User: The target is eukaryotic translation elongation factor 1 epsilon-1 from Petromyzontidae.

Target sequence: MESRVEELRSLQRLVGGPAAPLERQAERGVPVLHVGDGSSVVGLVSSACHVVRASGQLQLLGLDAGDRAVVQQWAEYAVALEQGNKDSLKTALRELNDYLADRVFIVGNYLTLADILLYHRLHPVLAALGVQEREQHVNVCRWFDNVQRWPRVRQHLPMLVILRNKIYS

Starting minibinder: MLTPFEKRIAKMERFYEENGGDPIEFMIQMLRDRIEDFEEELADGSTSEEAREILRSEVAFFRRQLRRVERARRR

Backbone model:
């Protein structure tokens, strides 16, 4: 199972910026990012945003104020998925599948932090689904396959095989 | 030897590096690469008719998205 610190380290490698030190708060497992001025950033979403800003790849946060707000909302949604039960997860998959019916990426026409954080949350979920369950969420599977193929996104996570031409074999 | 998937990833990485991280140019190339991949699967004689119908639907999806992105860029 991927830790939030490992996830943030993967993000640092993806964006190629300064590799600020990362630690896990002992009692709650919340990541802590130590910035160069002696201060620190606590939490997955806050740390991920700082990592992206430090790299200069600001498009990952959204290209304008409207997109930036939506990216932030989806980032919190992704974190909330970890706290849900199986019923809320099943509902989220259905809602995501509907939302992604005519979208390549979660926000706008380009990859953002929303895609990256959701990818990490949905990796174990999709890995556990059978073929018939994946067929019920075709748009999520298409989105996931595109995101995992984006350079440096997948890294240490195993590639999930999503092949449409072999649905029942 | 690189698998077809690994060759695709290497091509996407080179494209990203050469274009200075322009996400719109990279998205266009990704859409074209996915269309090419699915059309190769459609041409494969071993692909079942059930899979072909799904592949045609996916090609239509990616072609529609590519047209939208290309129109937006010309504005």
């Amino acid at each position: 199972m991927e830790s939030r610190v490992e996830e943030l380290r993967s993000l640092q490698r993806l964006v190629g910026g300064p590799a600020a030190p990362l630690e896990r708060q002992a009692e709650r497992g919340v990541p802590v990012l130590h910035v160069g001025d002696g201060s620190s950033v606590v939490g997955l979403v806050s740390s991920a945003c700082h990592v992206v800003r430090a790299s200069g790849q600001l498009q990952l946060l959204g290209l304008d104020a409207g997109d930036r707000a939506v990216v932030q909302q989806w980032a919190e949604y992704a974190v909330a998925l970890e706290q849900g039960n199986k019923d809320s997860l099943k509902t989220a998959l259905r809602e995501l599948n509907d939302y992604l019916a005519d979208r390549v990426f979660i926000v706008g026409n380009y990859l953002t932090l929303a895609d990256i954080l959701l990818y990490h949350r949905l990796h174990p979920v999709l890995a556990a689904l059978g073929v018939q369950e994946r067929e019920q969420h075709v748009n999520v599977c298409r989105w996931f396959d595109n995101v995992q193929r984006w350079p440096r996104v997948r890294q240490h996570l195993p590639m999930l095989v999503i092949l449409r031409n072999k649905i029942y074999s | 030897m690189l698998t077809p998937f690994e060759k695709r990833i290497a091509k996407m990485e080179r494209f990203y590096e050469e274009n200075g991280g322009d996400p719109i140019e990279f998205m266009i190339q990704m859409l074209r690469d996915r269309i090419e991949d699915f059309e190769e699967e459609l041409a494969d004689g071993s692909t079942s008719e059930e899979a072909r119908e799904i592949l045609r639907s996916e090609v239509a999806f990616f072609r529609r998205q590519l047209r939208r992105v290309e129109r937006a860029r010309r504005r």

All structures and binding effects here are predictions; none of these binders has been made or assayed.

What does F62E, in the binder's third helix, do?

Reply: It makes a far poorer predicted binder. F62 rests against the target's R142 and N146, whereas the variant has no reliable placement on the target. Glutamate could in principle pair with arginine, but that apparently cannot replace a broad aromatic face.

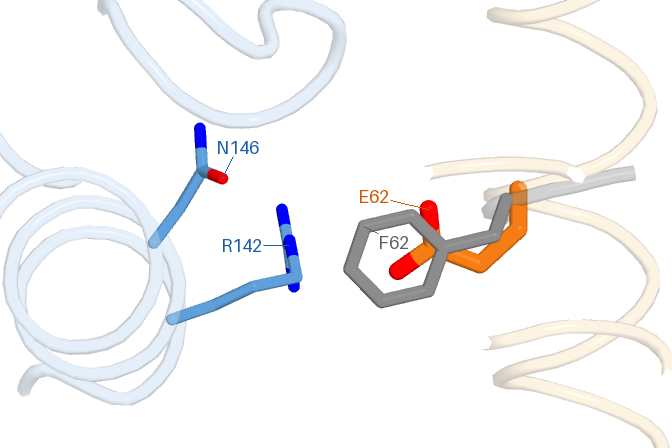
F62E beside target R142 and N146, with the old side chain gray, the new one orange and target residues blue. Dashes in these pictures mark polar contacts in a single prediction; the text counts only contacts that most of the models share.

User: What about R34Q in helix 2, with the loop changes T3S and S48D?

Reply: This variant ranks far worse, with no convincing docking. R34 forms a salt bridge with target D145 and a hydrogen bond to N146, while T3 and S48 have little or no contact. Neutral glutamine cannot keep that bridge, a likely cause, though the changes are not separated.

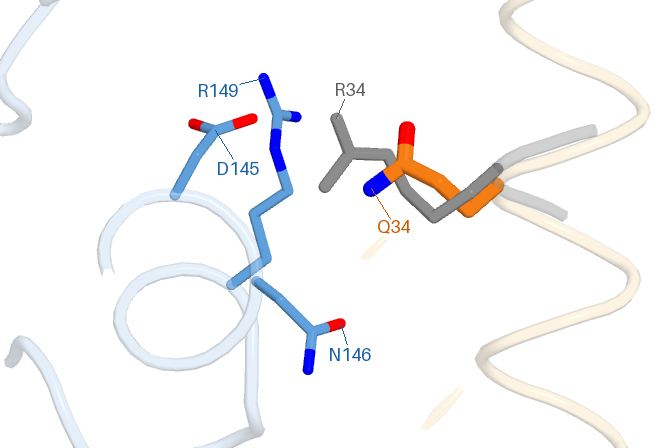
R34Q with target D145, N146 and R149.

User: And F26I with F38Y, both in helix 2?

Reply: The modelled interface improves greatly, and this becomes the baseline. I26 keeps the phenylalanine's contact with target W150 and P151. F38 has no consistent partner, but Y38, with its added hydroxyl, hydrogen-bonds to target R164 and lies against it. Binder E13 also gains a bond to the backbone of target R152. Either change, or both, could account for the gain.

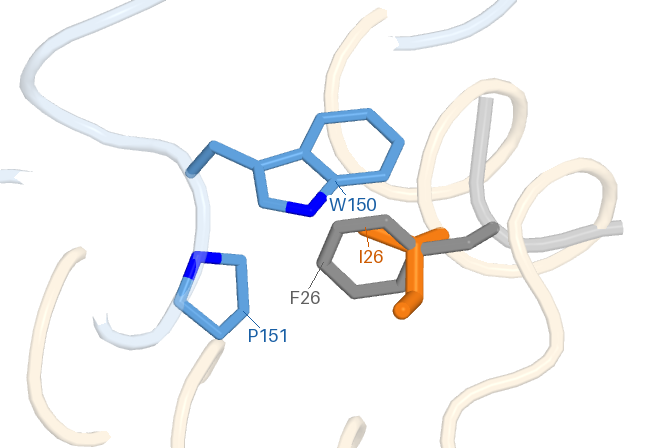
F26I with target W150 and P151.

User: How does that baseline take E13L in helix 1, plus M30A and E41A in helix 2?

Reply: It ranks much worse. L13 loses the glutamate's contacts with target P151 and R152. M30 reaches target F105 and N146, while the short A30 only grazes N146. A41 meets target N165, but the binder shifts position, perhaps because both polar anchoring and hydrophobic bulk are removed.

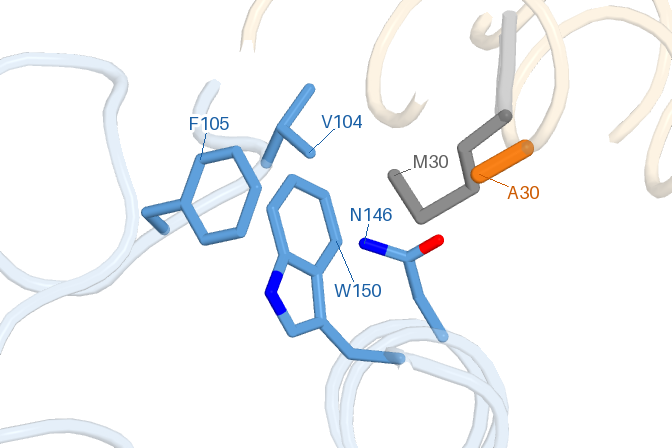
M30A with target V104, F105, N146 and W150.

User: What happens with R68S alone, in helix 3?

Reply: The modelled interface deteriorates sharply. R68 holds target D102 through a salt bridge and a backbone hydrogen bond; serine, short and uncharged, merely brushes target N109. The binder's R64 and Q65 also lose bonds to D102, suggesting that R68 steadies a whole polar cluster.

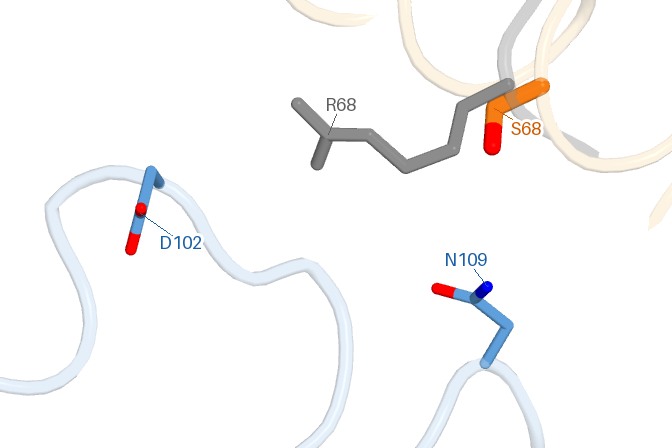
R68S with target D102 and N109.

User: And V69L, at the next position?

Reply: The result is a much poorer predicted binder. V69 sits against target N109, which leucine hardly contacts despite being larger. Binder E13 and R68 lose their bonds to the target backbone. Leucine's shape may disturb the seating, but the contacts do not fully explain so large a drop.

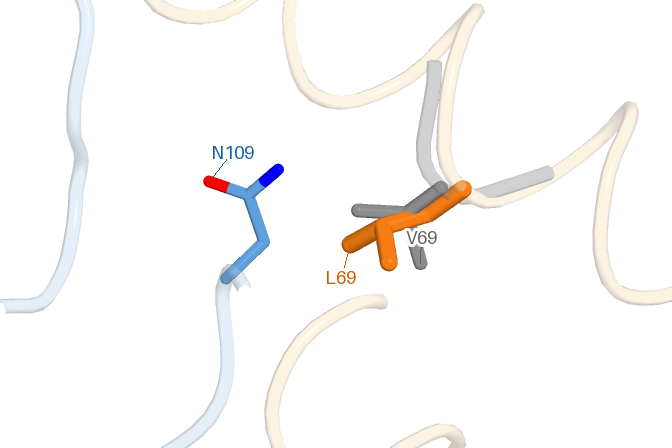
V69L with target N109.

User: How do I26Q and D37H in helix 2 fare?

Reply: The pair ranks worse. Q26 gives up the contact with target W150 and P151, a nonpolar surface that probably suits isoleucine better than an amide. H37 gains a hydrogen bond to target R149, but the binder shifts, and its F5 moves from target R149 and M159 to N109.

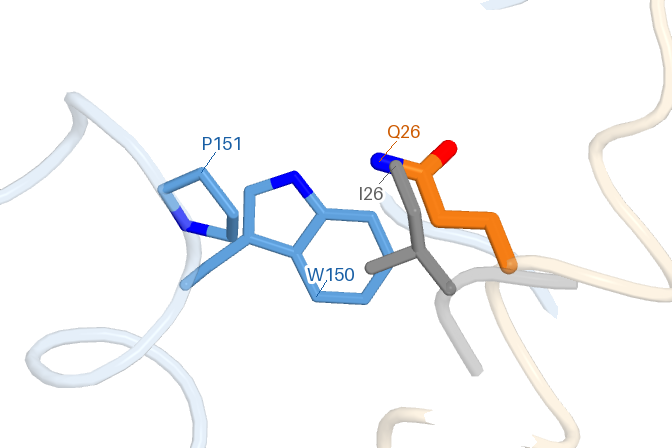
I26Q with target W150 and P151.

User: What does a positive charge do in helix 3, with F62K?

Reply: It ranks far worse. The ring's contacts with target R142 and N146 give way to an uncertain binding arrangement. Repulsion from R142 may contribute, but glutamate also fares badly here, so losing the ring is the simpler inference.

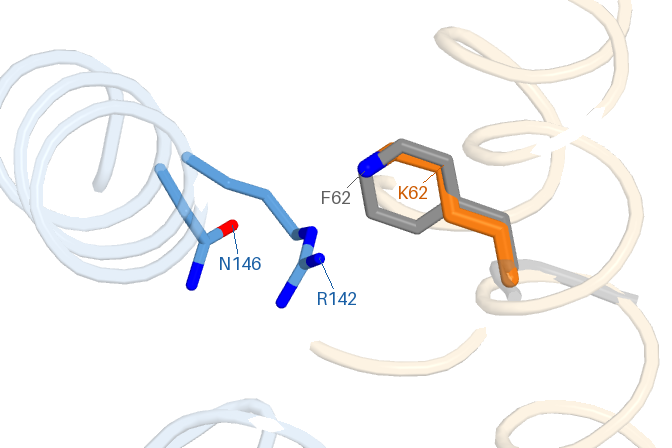
F62K with target R142 and N146.

User: What about P4I and I9W in helix 1?

Reply: The modelled interface deteriorates greatly. Position 4 has no lasting target contact either way. I9 touches target M159, whereas the bulkier W9 lies against R149, and binder Q65 loses its bond to the backbone of target D102. These modest differences leave the size of the loss unexplained.

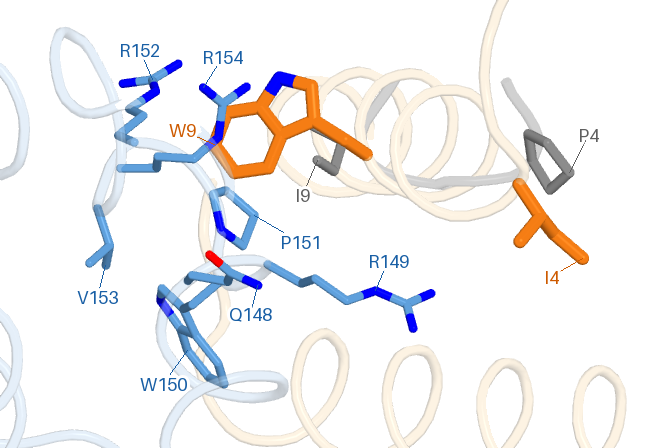
I9W and P4I with the target stretch from Q148 to R154.

User: And F62Y in helix 3?

Reply: That gives a better predicted binder and becomes the baseline. Tyrosine keeps a ring against target R142 and makes a hydrogen bond to N146, which phenylalanine can only lean on. The site seems to suit an aromatic side chain with a polar tip.

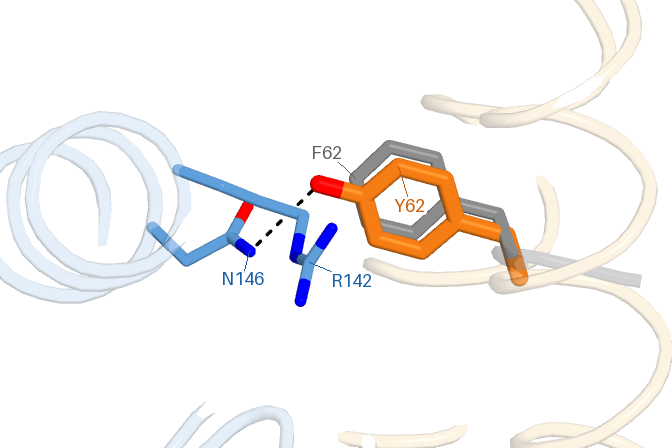
F62Y with target R142 and N146.

User: From there, what do A51G and Y62I in helix 3 do?

Reply: Together they rank much worse. I62 keeps neither the contact with target R142 nor the bond to N146, suggesting that hydrophobicity alone is insufficient. Position 51 has no stable partner before or after, although glycine could weaken the helix and share the blame.

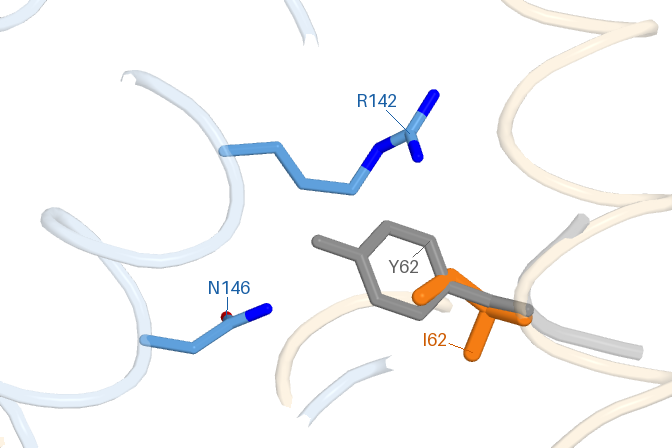
Y62I with target R142 and N146.

User: How about F5K and Y16E in helix 1, with E58R in helix 3?

Reply: This is a far poorer predicted binder, with no dependable placement. The changes remove the F5 ring from target R149 and M159, the Y16 ring from target P151 and R152, and the E58 salt bridge to target R142. New positive charges near target arginines may add to the damage, but no single cause is isolated.

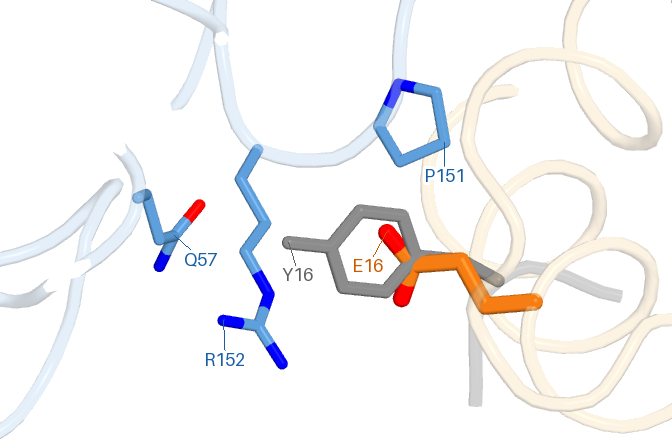
Y16E, overlaid on the baseline's pose, with target Q57, P151 and R152.

User: What comes of F5Y in helix 1 and M27I in helix 2?

Reply: The modelled interface deteriorates markedly. Y5 retains the contacts with target R149 and M159. I27 keeps target F105 and W150 and picks up Y110, but loses V104 and N109; binder E13 also loses its backbone bond to target R152. Flexible methionine may fit this patch better than a branched side chain, though F5Y could contribute.

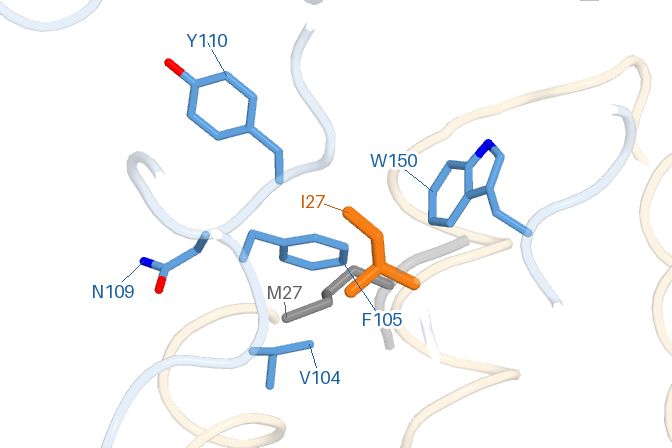
M27I with target V104, F105, N109, Y110 and W150.

User: And M30L and D37E in helix 2, with L55M in helix 3?

Reply: This variant ranks better and is carried forward as the baseline. L30 stays against target F105 while trading N146 for R149. D37 and L55 lack steady partners, but E37 forms a salt bridge with target R149 and M55 meets target N165, plausibly through their longer reach. Binder E58 also gains a bridge to target R164. The credit belongs to the set.

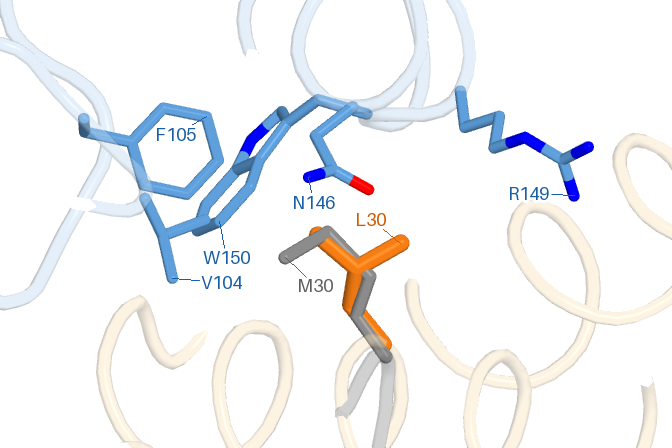
M30L with target V104, F105, N146, R149 and W150.

User: What about E17L, R34H and Q65E, in helices 1, 2 and 3 respectively?

Reply: They make a much poorer predicted binder. H34 keeps the contacts with target N146 and R149 but loses the salt bridge to D145. E65 remains against target V104 yet loses the hydrogen bonds to D102, whose negative charge probably repels it. Position 17 gains only a glancing contact with target R152.

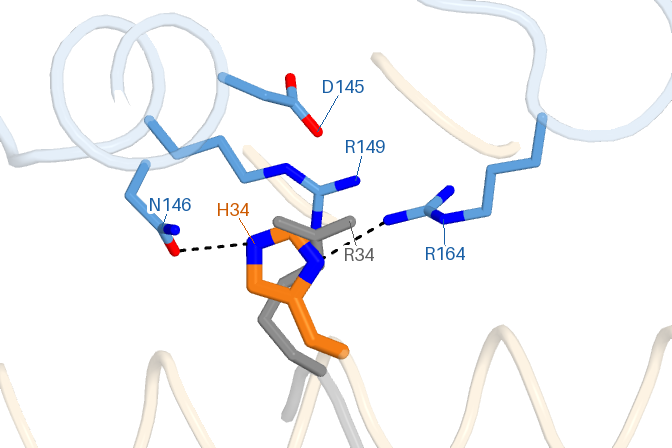
R34H with target D145, N146, R149 and R164.

User: How does F61Y in helix 3 compare?

Reply: It ranks about level, so the baseline keeps F61. Either ring lies against target V104 and R142. Tyrosine adds a hydrogen bond to the backbone of target R103, but the ring's contact with target D102 goes, as does binder Q65's bond to that residue's backbone. Gains and losses may cancel.

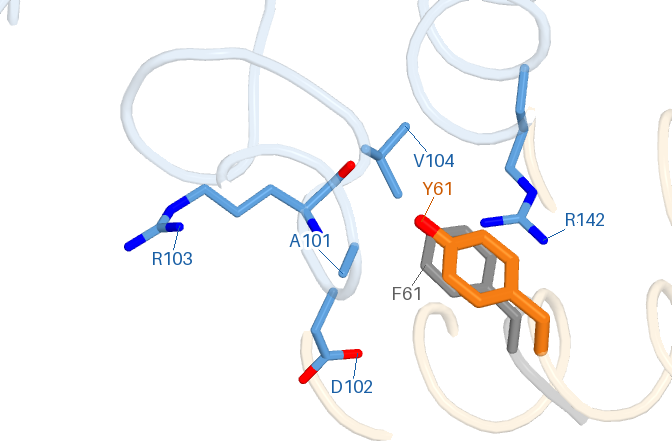
F61Y with target A101, D102, R103, V104 and R142.

User: And R34Y in helix 2 with E58K in helix 3?

Reply: The variant ranks far worse, and its position on the target is unresolved. Tyrosine cannot reproduce the R34 salt bridge to target D145, and lysine reverses the charge that pairs E58 with target R142 and R164. Lost charge matching is the likely explanation.

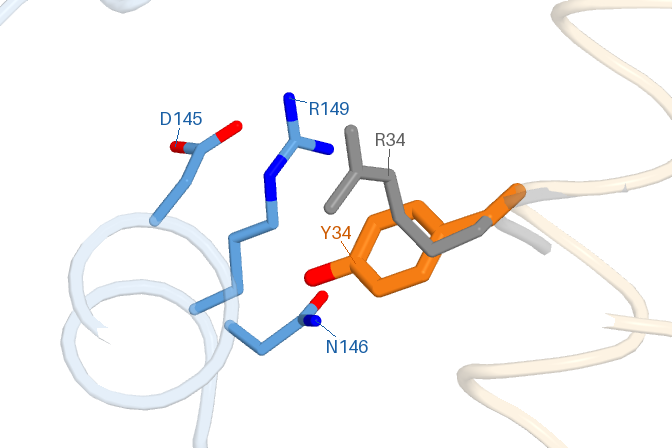
R34Y, overlaid on the baseline's pose, with target D145, N146 and R149.

User: What do the loop change T3E, F5Y in helix 1 and M27L in helix 2 do?

Reply: The modelled interface deteriorates. E3 loses a faint contact with target M159. Y5 leaves target Q148 but reaches V161 and R164 and bonds to the I162 backbone. L27 keeps only target W150, giving up V104, F105 and N109, while target R164 swaps its salt bridge from binder E58 to E37 and E41. Thinner packing at 27 may outweigh the gains, although both replacements of M27 come with F5Y.

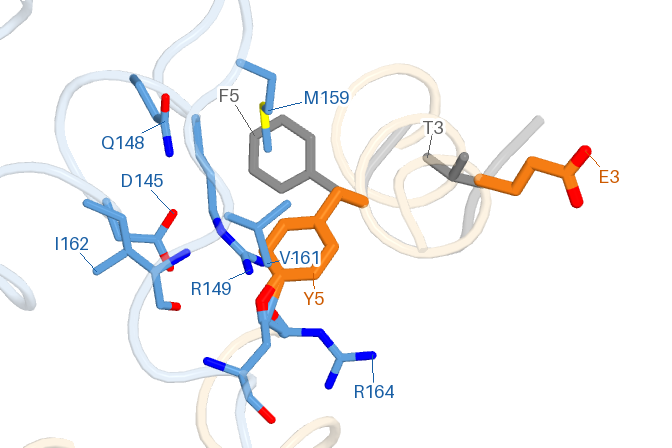
F5Y and T3E with target Q148, R149, M159, V161, I162 and R164.

User: Which design is best overall, and what does this target want from a binder?

Reply: The best carries F26I, M30L, D37E, F38Y, L55M and F62Y. It ranks far better than the start, and its interface is predicted with confidence.

Final sequence: MLTPFEKRIAKMERFYEENGGDPIEIMIQLLRDRIEEYEEELADGSTSEEAREIMRSEVAFYRRQLRRVERARRR

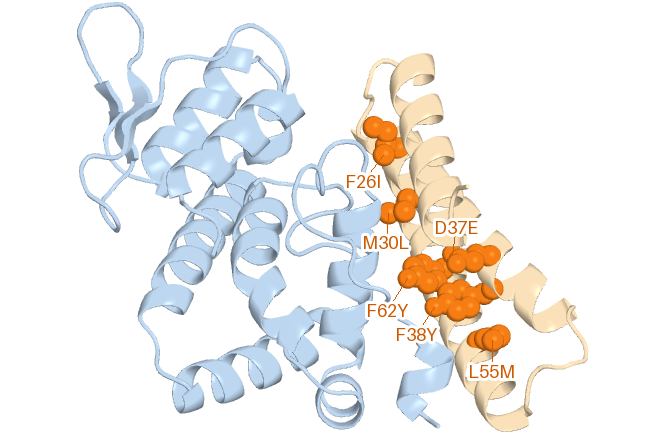
The whole final complex, with the target pale blue, the binder pale orange and side chains that differ from the start as orange spheres.

The predictions favor a nonpolar center surrounded by matched charges. Binder I26, M27 and L30 cover the target patch of V104, F105, W150 and P151, flanked by the rings of binder F5 and Y16. Position 62 favors an aromatic ring against target R142, preferably tyrosine, which also bonds to target N146. Position 61 accepts phenylalanine or tyrosine, and position 69 prefers valine to leucine.

Around these, binder R34 pairs with target D145, and binder R64, Q65 and R68 gather at target D102. The binder's glutamates face the target's arginines: E37 meets R149, and E58 meets R142 and R164.

Single changes argue most clearly against a charge at 62, serine at 68 and leucine at 69. Combined changes suggest also avoiding a polar residue at 26, a branched one at 27, a very small one at 30, loss of arginine at 34, a positive charge at 58 and a negative charge at 65.